Interviewer: The target is the Mu transposase C-terminal domain-containing protein from Escherichia coli: MANLTGRLRTAPEELVRINLLPHESATVSELGIRLFGCFYTCQEAIREGWFHRGQGRRPTGVTVAYDPRSADHIYLRPSNSLKDYWVCDLADRSRRFRGMTFWDVWLLSREERRSDTNA

The starting nanobody, numbered sequentially along its chain, is: QVQLVESGGGSVQAGGSLRLSCAASGNTSSIFIMGWFRQAPGKEREGVAALFPKYGTTYYADSVKGRFTVSLDNAKNTVYLQMNSLKPEDTALYYCAAMAPDSSGAYSDGPGDDYWGQGTQVTVSA

Backbone model:
Amino acid sequence: MANLTGRLRTAPEELVRINLLPHESATVSELGIRLFGCFYTCQEAIREGWFHRGQGRRPTGVTVAYDPRSADHIYLRPSNSLKDYWVCDLADRSRRFRGMTFWDVWLLSREERRSDTNA
Amino acid sequence: QVQLVESGGGSVQAGGSLRLSCAASGNTSSIFIMGWFRQAPGKEREGVAALFPKYGTTYYADSVKGRFTVSLDNAKNTVYLQMNSLKPEDTALYYCAAMAPDSSGAYSDGPGDDYWGQGTQVTVSA
Repeated sequence: MANLTGRLRTAPEELVRINLLPHESATVSELGIRLFGCFYTCQEAIREGWFHRGQGRRPTGVTVAYDPRSADHIYLRPSNSLKDYWVCDLADRSRRFRGMTFWDVWLLSREERRSDTNA
Repeated sequence: QVQLVESGGGSVQAGGSLRLSCAASGNTSSIFIMGWFRQAPGKEREGVAALFPKYGTTYYADSVKGRFTVSLDNAKNTVYLQMNSLKPEDTALYYCAAMAPDSSGAYSDGPGDDYWGQGTQVTVSA
């Protein structure tokens, strides 16, 4: 049995897990970091001023790690270093996806698209 | 641009098996999720099974768990749906679908474009 007794992962264990997750390109705008139709923020990106309109330092795209089974967090790689990541949480505009897999995100987004076209 | 072509539908008696195929062509390297949906007459279209092509993670509707298996042949860009222990309630038009980002999606809620095949009929008789 895996040790599922509620123990917290150590920082080295979490880093290894994140490095083994699938990685993908995400886009960045004043609305947040966007992956699979979900928008995310993190304290580090806020401090860097990424979400202010007209900021010259905002990247257009970043590499993130993600867990297909949970849309709650993505893990931004700020320098492509295997030692560095920023934990990003769903932005308020994407809070309806909380607790979902990315499959569930796809299913819900299809329902919303149908509703929008029938408005 | 992604094109999806389904095949493998047909008629079978309850308890039988069928394997659906979905061949993807075009800009397939951008696909995040591929999956199967179905629609029975007079019912809403529903998700059946899906996988992430790059990572192999799979998902199933509760109604098909243990009976259906989705898999990918990367060399052929083809997703399969193996349907075992078929029931009359599995009768439907089955669609292959794929989800990929679009370049304009940086501001839009929800995933980017999705792509659909024309569907393949599965009919399960009692």

Designer: All structures and binding outcomes here are computed predictions, and none has been measured.

Interviewer: Is binding preserved, improved or reduced by G110R and D114M in CDR3?

Designer: Greatly reduced, the prediction says. Binder Gly110 hydrogen bonds through its backbone to target Arg34 and Gly37, whereas arginine only grazes them. Met114 still touches target Trp106 but loses the aspartate's hydrogen bond to it and its salt bridges with Arg110 and Arg113. Adding positive charge while removing negative charge probably suits this arginine-rich surface poorly.

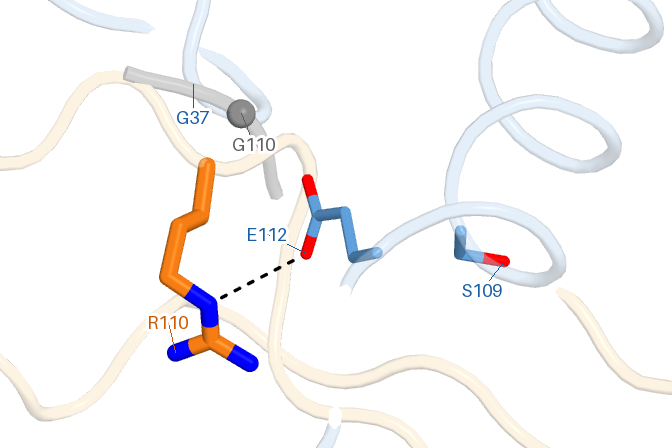
G110R near target Gly37, Ser109 and Glu112, with the old side chain gray, the new one orange and target residues blue. Only one of the repeated predictions is pictured each time, with dashes for its possible hydrogen bonds; some don't hold up in repeat predictions, and the text doesn't count them.

Interviewer: Do Y59R in CDR2 and P111N in CDR3 make a better or worse binder?

Designer: A worse one, as modelled. Binder Arg59 gains a salt bridge with target Asp104 but gives up the tyrosine's contacts with Pro68 and Thr101. Binder Pro111 nestles against target Phe36, Val105, Trp106 and Ser109, while asparagine merely brushes Arg113. The pose shifts, and either change could be responsible.

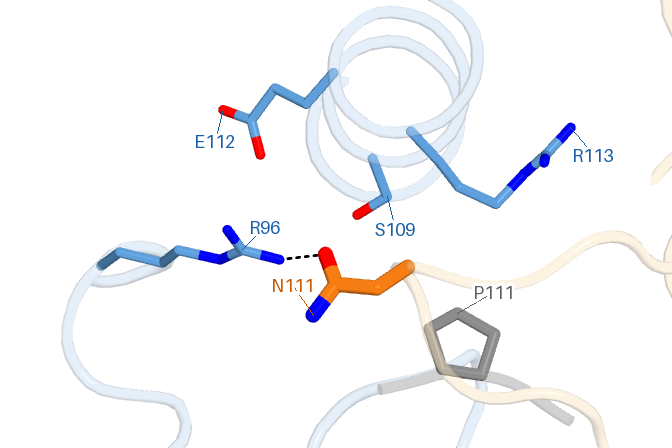
P111N near target Arg96, Ser109, Glu112 and Arg113, with the old binder laid onto the new pose.

Interviewer: How does the CDR3 mutant Y107D, G112D compare with the parent sequence?

Designer: It matches it closely in predicted affinity. Binder Asp107 largely loses the tyrosine's hold on target Ser29, Glu30 and Leu31. Asp112, however, gains a salt bridge with target Arg34 and hydrogen bonds to the backbone of Phe36 and Gly37. Loss and gain may cancel, and the parent sequence stays.

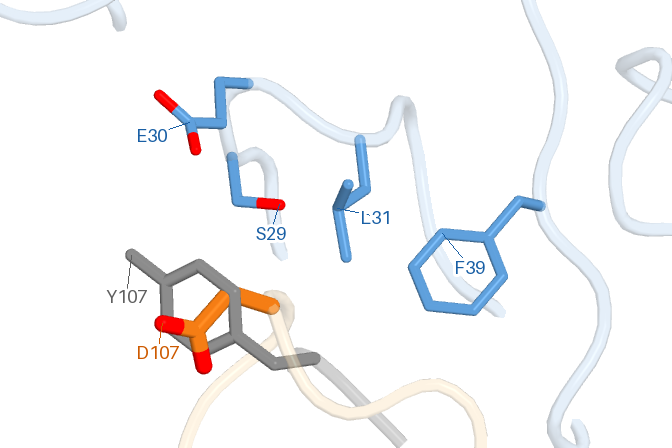
Y107D beside target Ser29, Glu30, Leu31 and Phe39.

Interviewer: What is the expected effect of A97L and G105R, both in CDR3?

Designer: They are expected to diminish binding. Binder residue 97 still touches target Trp106, and residue 105 keeps its backbone hydrogen bond to target Arg34, so the contacts don't explain it. Crowding by leucine or repulsion between the arginines is possible.

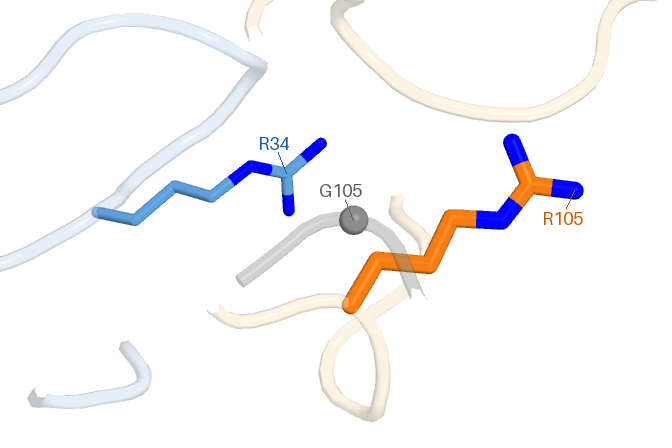
G105R beside target Arg34.

Interviewer: What happens to binding with A106P and D114E in CDR3?

Designer: It is predicted to improve. Binder Pro106 rests against target Ser29, which alanine hardly reaches, and may stiffen the loop. Glu114 keeps the hydrogen bond to target Trp106 and the salt bridge with Arg110, though not that with Arg113. Elsewhere, binder Asp102 pairs with target Arg34 and binder Tyr59 reaches target Arg69, while some other CDR3 bonds lapse. Neither change can take sole credit, and both enter the parent sequence.

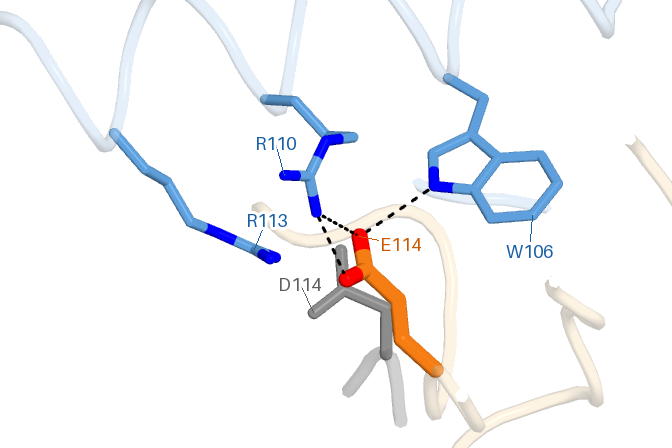
D114E beside target Trp106, Arg110 and Arg113.

Interviewer: Is the binder better or worse with P101A and S108E in CDR3?

Designer: Neither; predicted binding stays comparable. Binder Ala101 makes closer contact with target Glu24. Glu108 keeps serine's hydrogen bond to target Arg34 without adding a salt bridge. That bond uses the backbone, which may explain the tolerance.

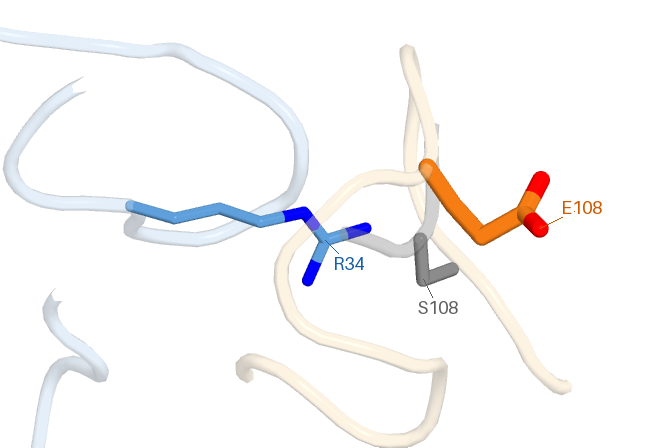
S108E beside target Arg34.

Interviewer: How does G35M in CDR1 with A98V in CDR3 compare with the parent sequence?

Designer: It falls far short in the prediction, and the mutant cannot be placed reliably on the target. Binder Gly35 has no steady target contact, and Ala98 only skims target Trp106. Larger side chains may disturb the nanobody's own packing or crowd the interface, but that is inference.

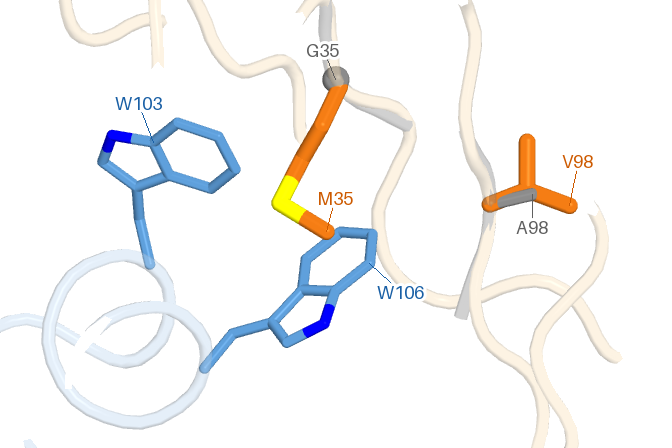
G35M and A98V near target Trp103 and Trp106, with the mutant laid onto the earlier design's pose.

Interviewer: What should we expect from F32H and I33V in CDR1?

Designer: Essentially no effect on predicted binding. Binder His32 still lies against target Phe36, and Val33 against target Trp106. A ring and a branched hydrophobic side chain apparently remain sufficient.

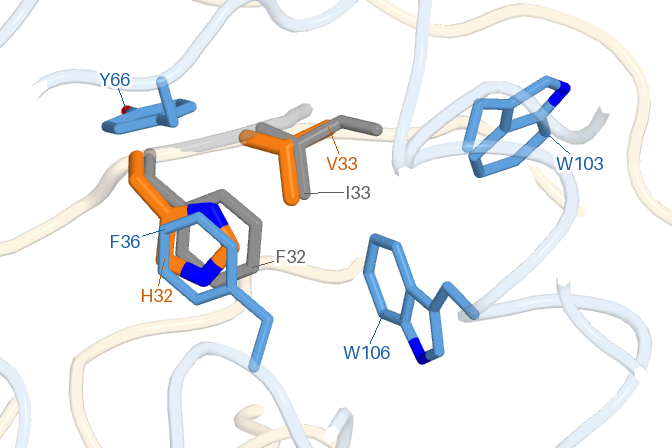
F32H and I33V near target Phe36, Tyr66, Trp103 and Trp106.

Interviewer: Do Y107F and G110S in CDR3 preserve, improve or reduce binding?

Designer: They preserve it in the model. Binder Phe107 covers target Ser29, Glu30 and Leu31 without the hydrogen bond to Glu30, suggesting the hydroxyl is dispensable. Ser110 keeps the backbone bond to target Arg34 and adds one to Gly37.

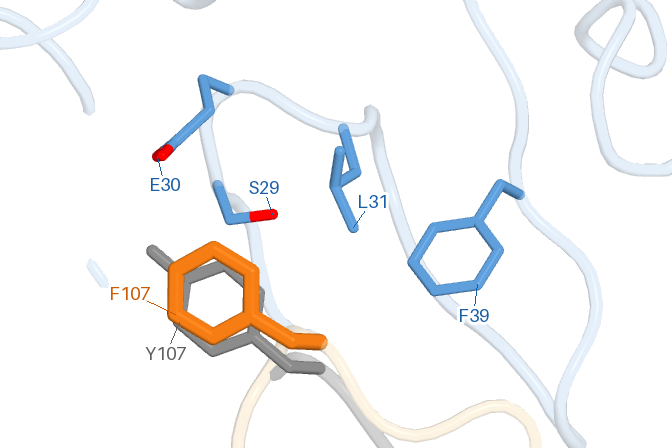
Y107F beside target Ser29, Glu30, Leu31 and Phe39.

Interviewer: Do F52I in CDR2 and P111W in CDR3 give a better or worse binder?

Designer: A comparable one, by prediction. Binder Ile52 keeps target Pro68 but loses Phe102. Trp111 retains proline's contacts with target Trp106 and Ser109 and extends to Arg110 and Arg113. There seems to be room for a large ring, though the pair brings no net gain.

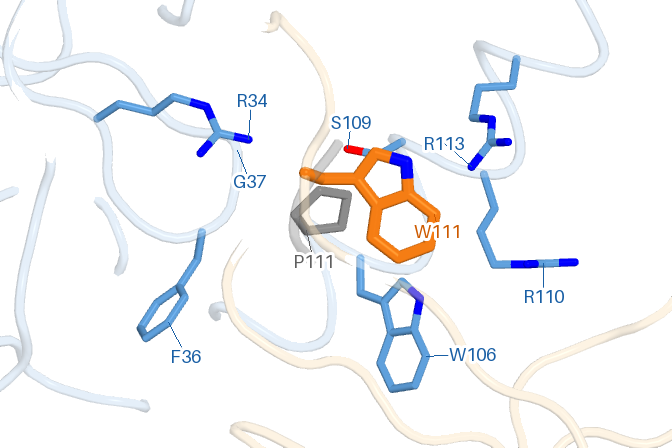
P111W among target residues including Phe36, Trp106, Ser109, Arg110 and Arg113.

Interviewer: Where does the CDR3 mutant D102Y, G110S stand against the parent sequence?

Designer: About level in computed affinity. Binder Tyr102 loses the salt bridge with target Arg34 and finds no steady replacement, while Ser110 keeps its backbone bond to that arginine. The bridge appears expendable, although new contacts from binder Met99 and Pro111 to target Phe36 may compensate.

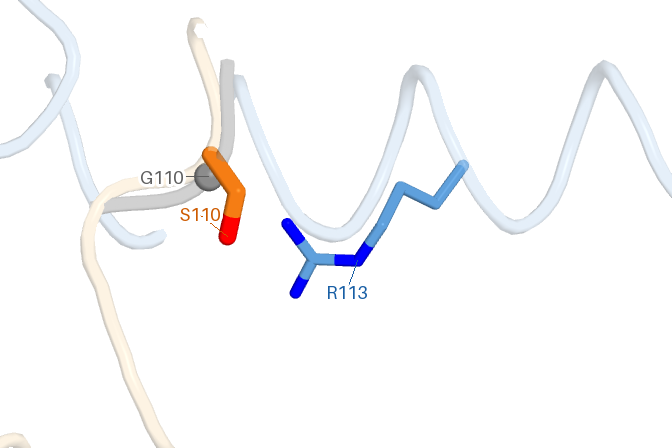
G110S near target Arg113.

Interviewer: What effect is expected from G35N in CDR1 and A50L in CDR2?

Designer: They are expected to diminish binding sharply. Binder Asn35 gains a hydrogen bond to target Trp103 and touches Trp106, and Leu50 adds target Pro68 to alanine's contact with Trp103. But binder Glu44 loses its salt bridge with target Arg114, binder Phe37 leaves target Arg110, and binder Phe52 leaves target Phe102. The added bulk may prevent proper seating. Both mutants that enlarge Gly35 fare badly, though neither isolates it.

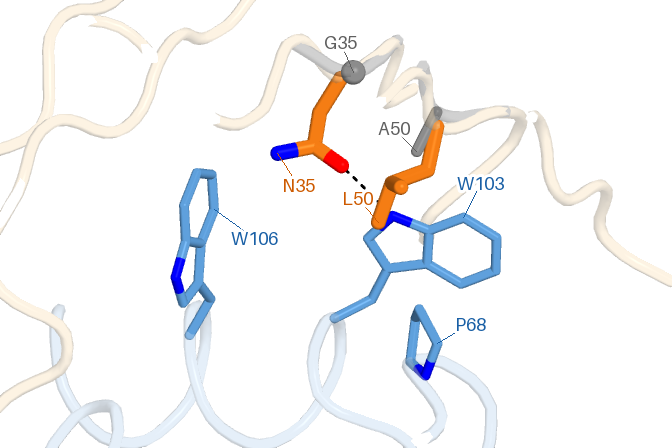
A50L and G35N near target Pro68, Trp103 and Trp106, with the old binder laid onto the new pose.

Interviewer: Is binding preserved, improved or reduced by P106V and E114N in CDR3?

Designer: Predicted binding is greatly reduced. Binder Val106 loses proline's contact with target Ser29. Asn114 still hydrogen bonds to target Trp106, but cannot form glutamate's salt bridge with Arg110. That suggests a hydrogen bond cannot replace the charge, though valine may contribute.

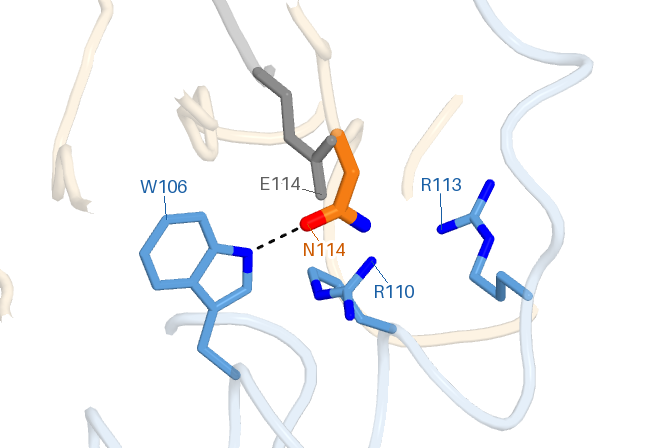
E114N beside target Trp106, Arg110 and Arg113.

Interviewer: Is the binder better or worse with P106A and E114L at those same positions?

Designer: Far worse in the prediction, with no dependable placement on the target, so the new contacts are unknown. Binder Ala106 lacks the ring that meets target Ser29. Leu114 can supply neither the hydrogen bond to target Trp106 nor the charge for Arg110.

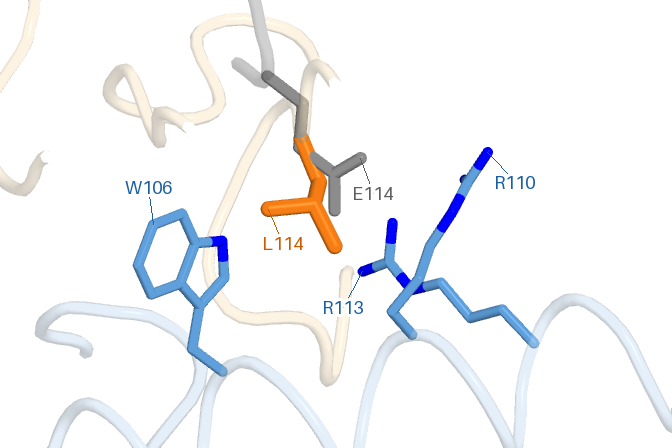
E114L near target Trp106, Arg110 and Arg113.

Interviewer: How does Y55F in CDR2 with P106A in CDR3 compare with the parent sequence?

Designer: It is a close match in predicted affinity. Binder Phe55 keeps target Leu21 and Pro22 and adds Pro68, while Ala106 has only glancing contact with target Ser29. Since alanine is tolerated here, the previous mutant's collapse probably comes from losing Glu114.

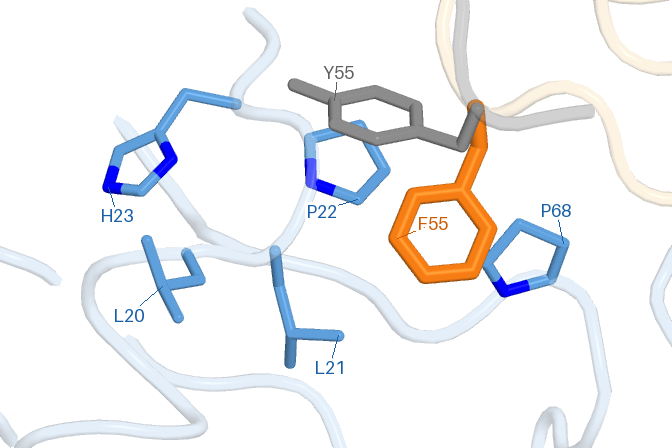
Y55F beside target Leu20, Leu21, Pro22, His23 and Pro68.

Interviewer: What is the expected effect of G105D and G110Y in CDR3?

Designer: They are expected to enhance binding. Binder Tyr110 keeps glycine's backbone bond to target Arg34, lays its ring along Ser109, Arg110 and Arg113, and hydrogen bonds to Arg113. Aromatic rings often stack well against arginine. Binder Asp105, like the glycine before it, scarcely reaches target Arg34. The contacts point toward the tyrosine without isolating it, and both changes join the parent sequence.

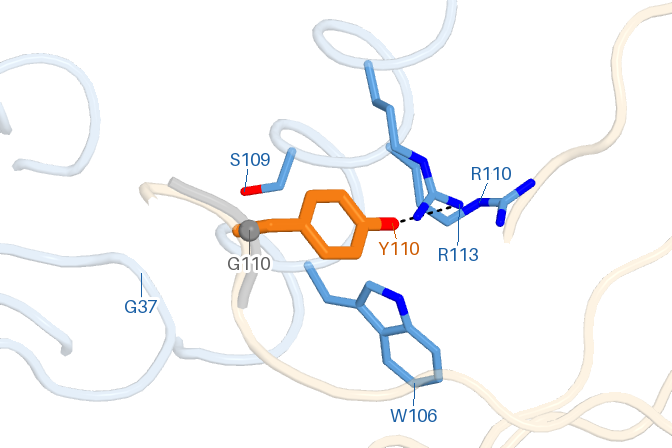
G110Y beside target Gly37, Trp106, Ser109, Arg110 and Arg113.

Interviewer: What happens to binding with S103P and D113I in CDR3?

Designer: It is preserved, as computed. Binder residue 103 only brushes target Thr27 either way, and residue 113 has no steady target contact before or after. Both seem peripheral, so the parent sequence stays.

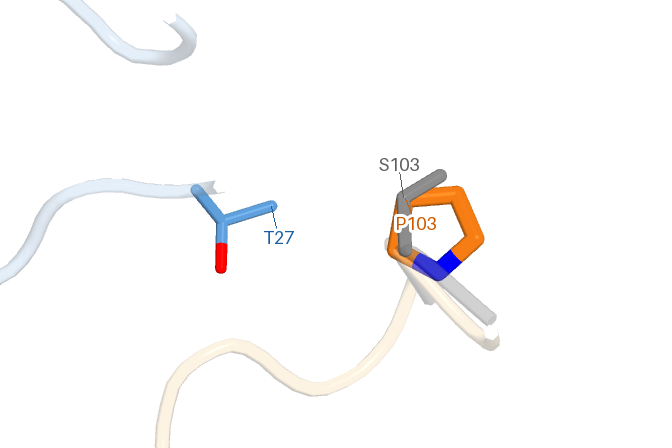
S103P near target Thr27.

Interviewer: Do Y107F and Y110G in CDR3 make a better or worse binder?

Designer: A worse one, in the prediction. Binder Phe107 again loses just the hydrogen bond to target Glu30. Gly110 keeps the backbone bond to target Arg34 but surrenders the contacts with Ser109, Arg110 and Arg113. Because Y107F is tolerated in an earlier mutant, losing Tyr110 is the likelier cause.

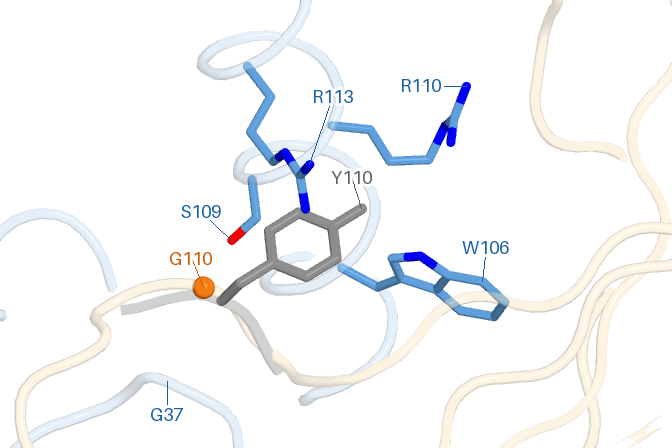
Y110G beside target Gly37, Trp106, Ser109, Arg110 and Arg113.

Interviewer: Which design comes out best overall?

Designer: The one carrying G105D, A106P, G110Y and D114E. It has a confidently modelled interface and is predicted to bind far better than the start: QVQLVESGGGSVQAGGSLRLSCAASGNTSSIFIMGWFRQAPGKEREGVAALFPKYGTTYYADSVKGRFTVSLDNAKNTVYLQMNSLKPEDTALYYCAAMAPDSSDPYSDYPGDEYWGQGTQVTVSA

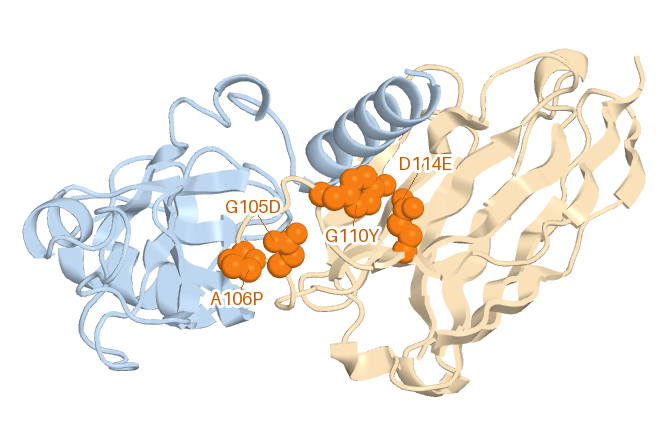
The final complex, with the target pale blue, the binder pale orange and side chains that differ from the start as orange spheres.

Interviewer: What does this target want from a binder?

Designer: The predictions favor hydrophobic cover for its helical Trp103 and Trp106, supplied by binder Ile33, Phe37, Ala50, Phe52, Tyr59, Ala97 and Met99. For the neighboring target arginines, they favor an acid at binder position 114 and tyrosine at 110, with framework Glu44 pairing with target Arg114. Target Arg34 is held mainly by the CDR3 backbone. Rings suit binder positions 32, 55, 107 and 111, with some freedom in which ring is used.

With the caution that every change comes paired with another, the predictions disfavor removing the charge at binder position 114, enlarging the small residues at 35, 50, 97 and 98, introducing arginine at 59, 105 or 110, and putting asparagine at 111. They favor added bulk where it reaches free target surface without unsettling the existing fit.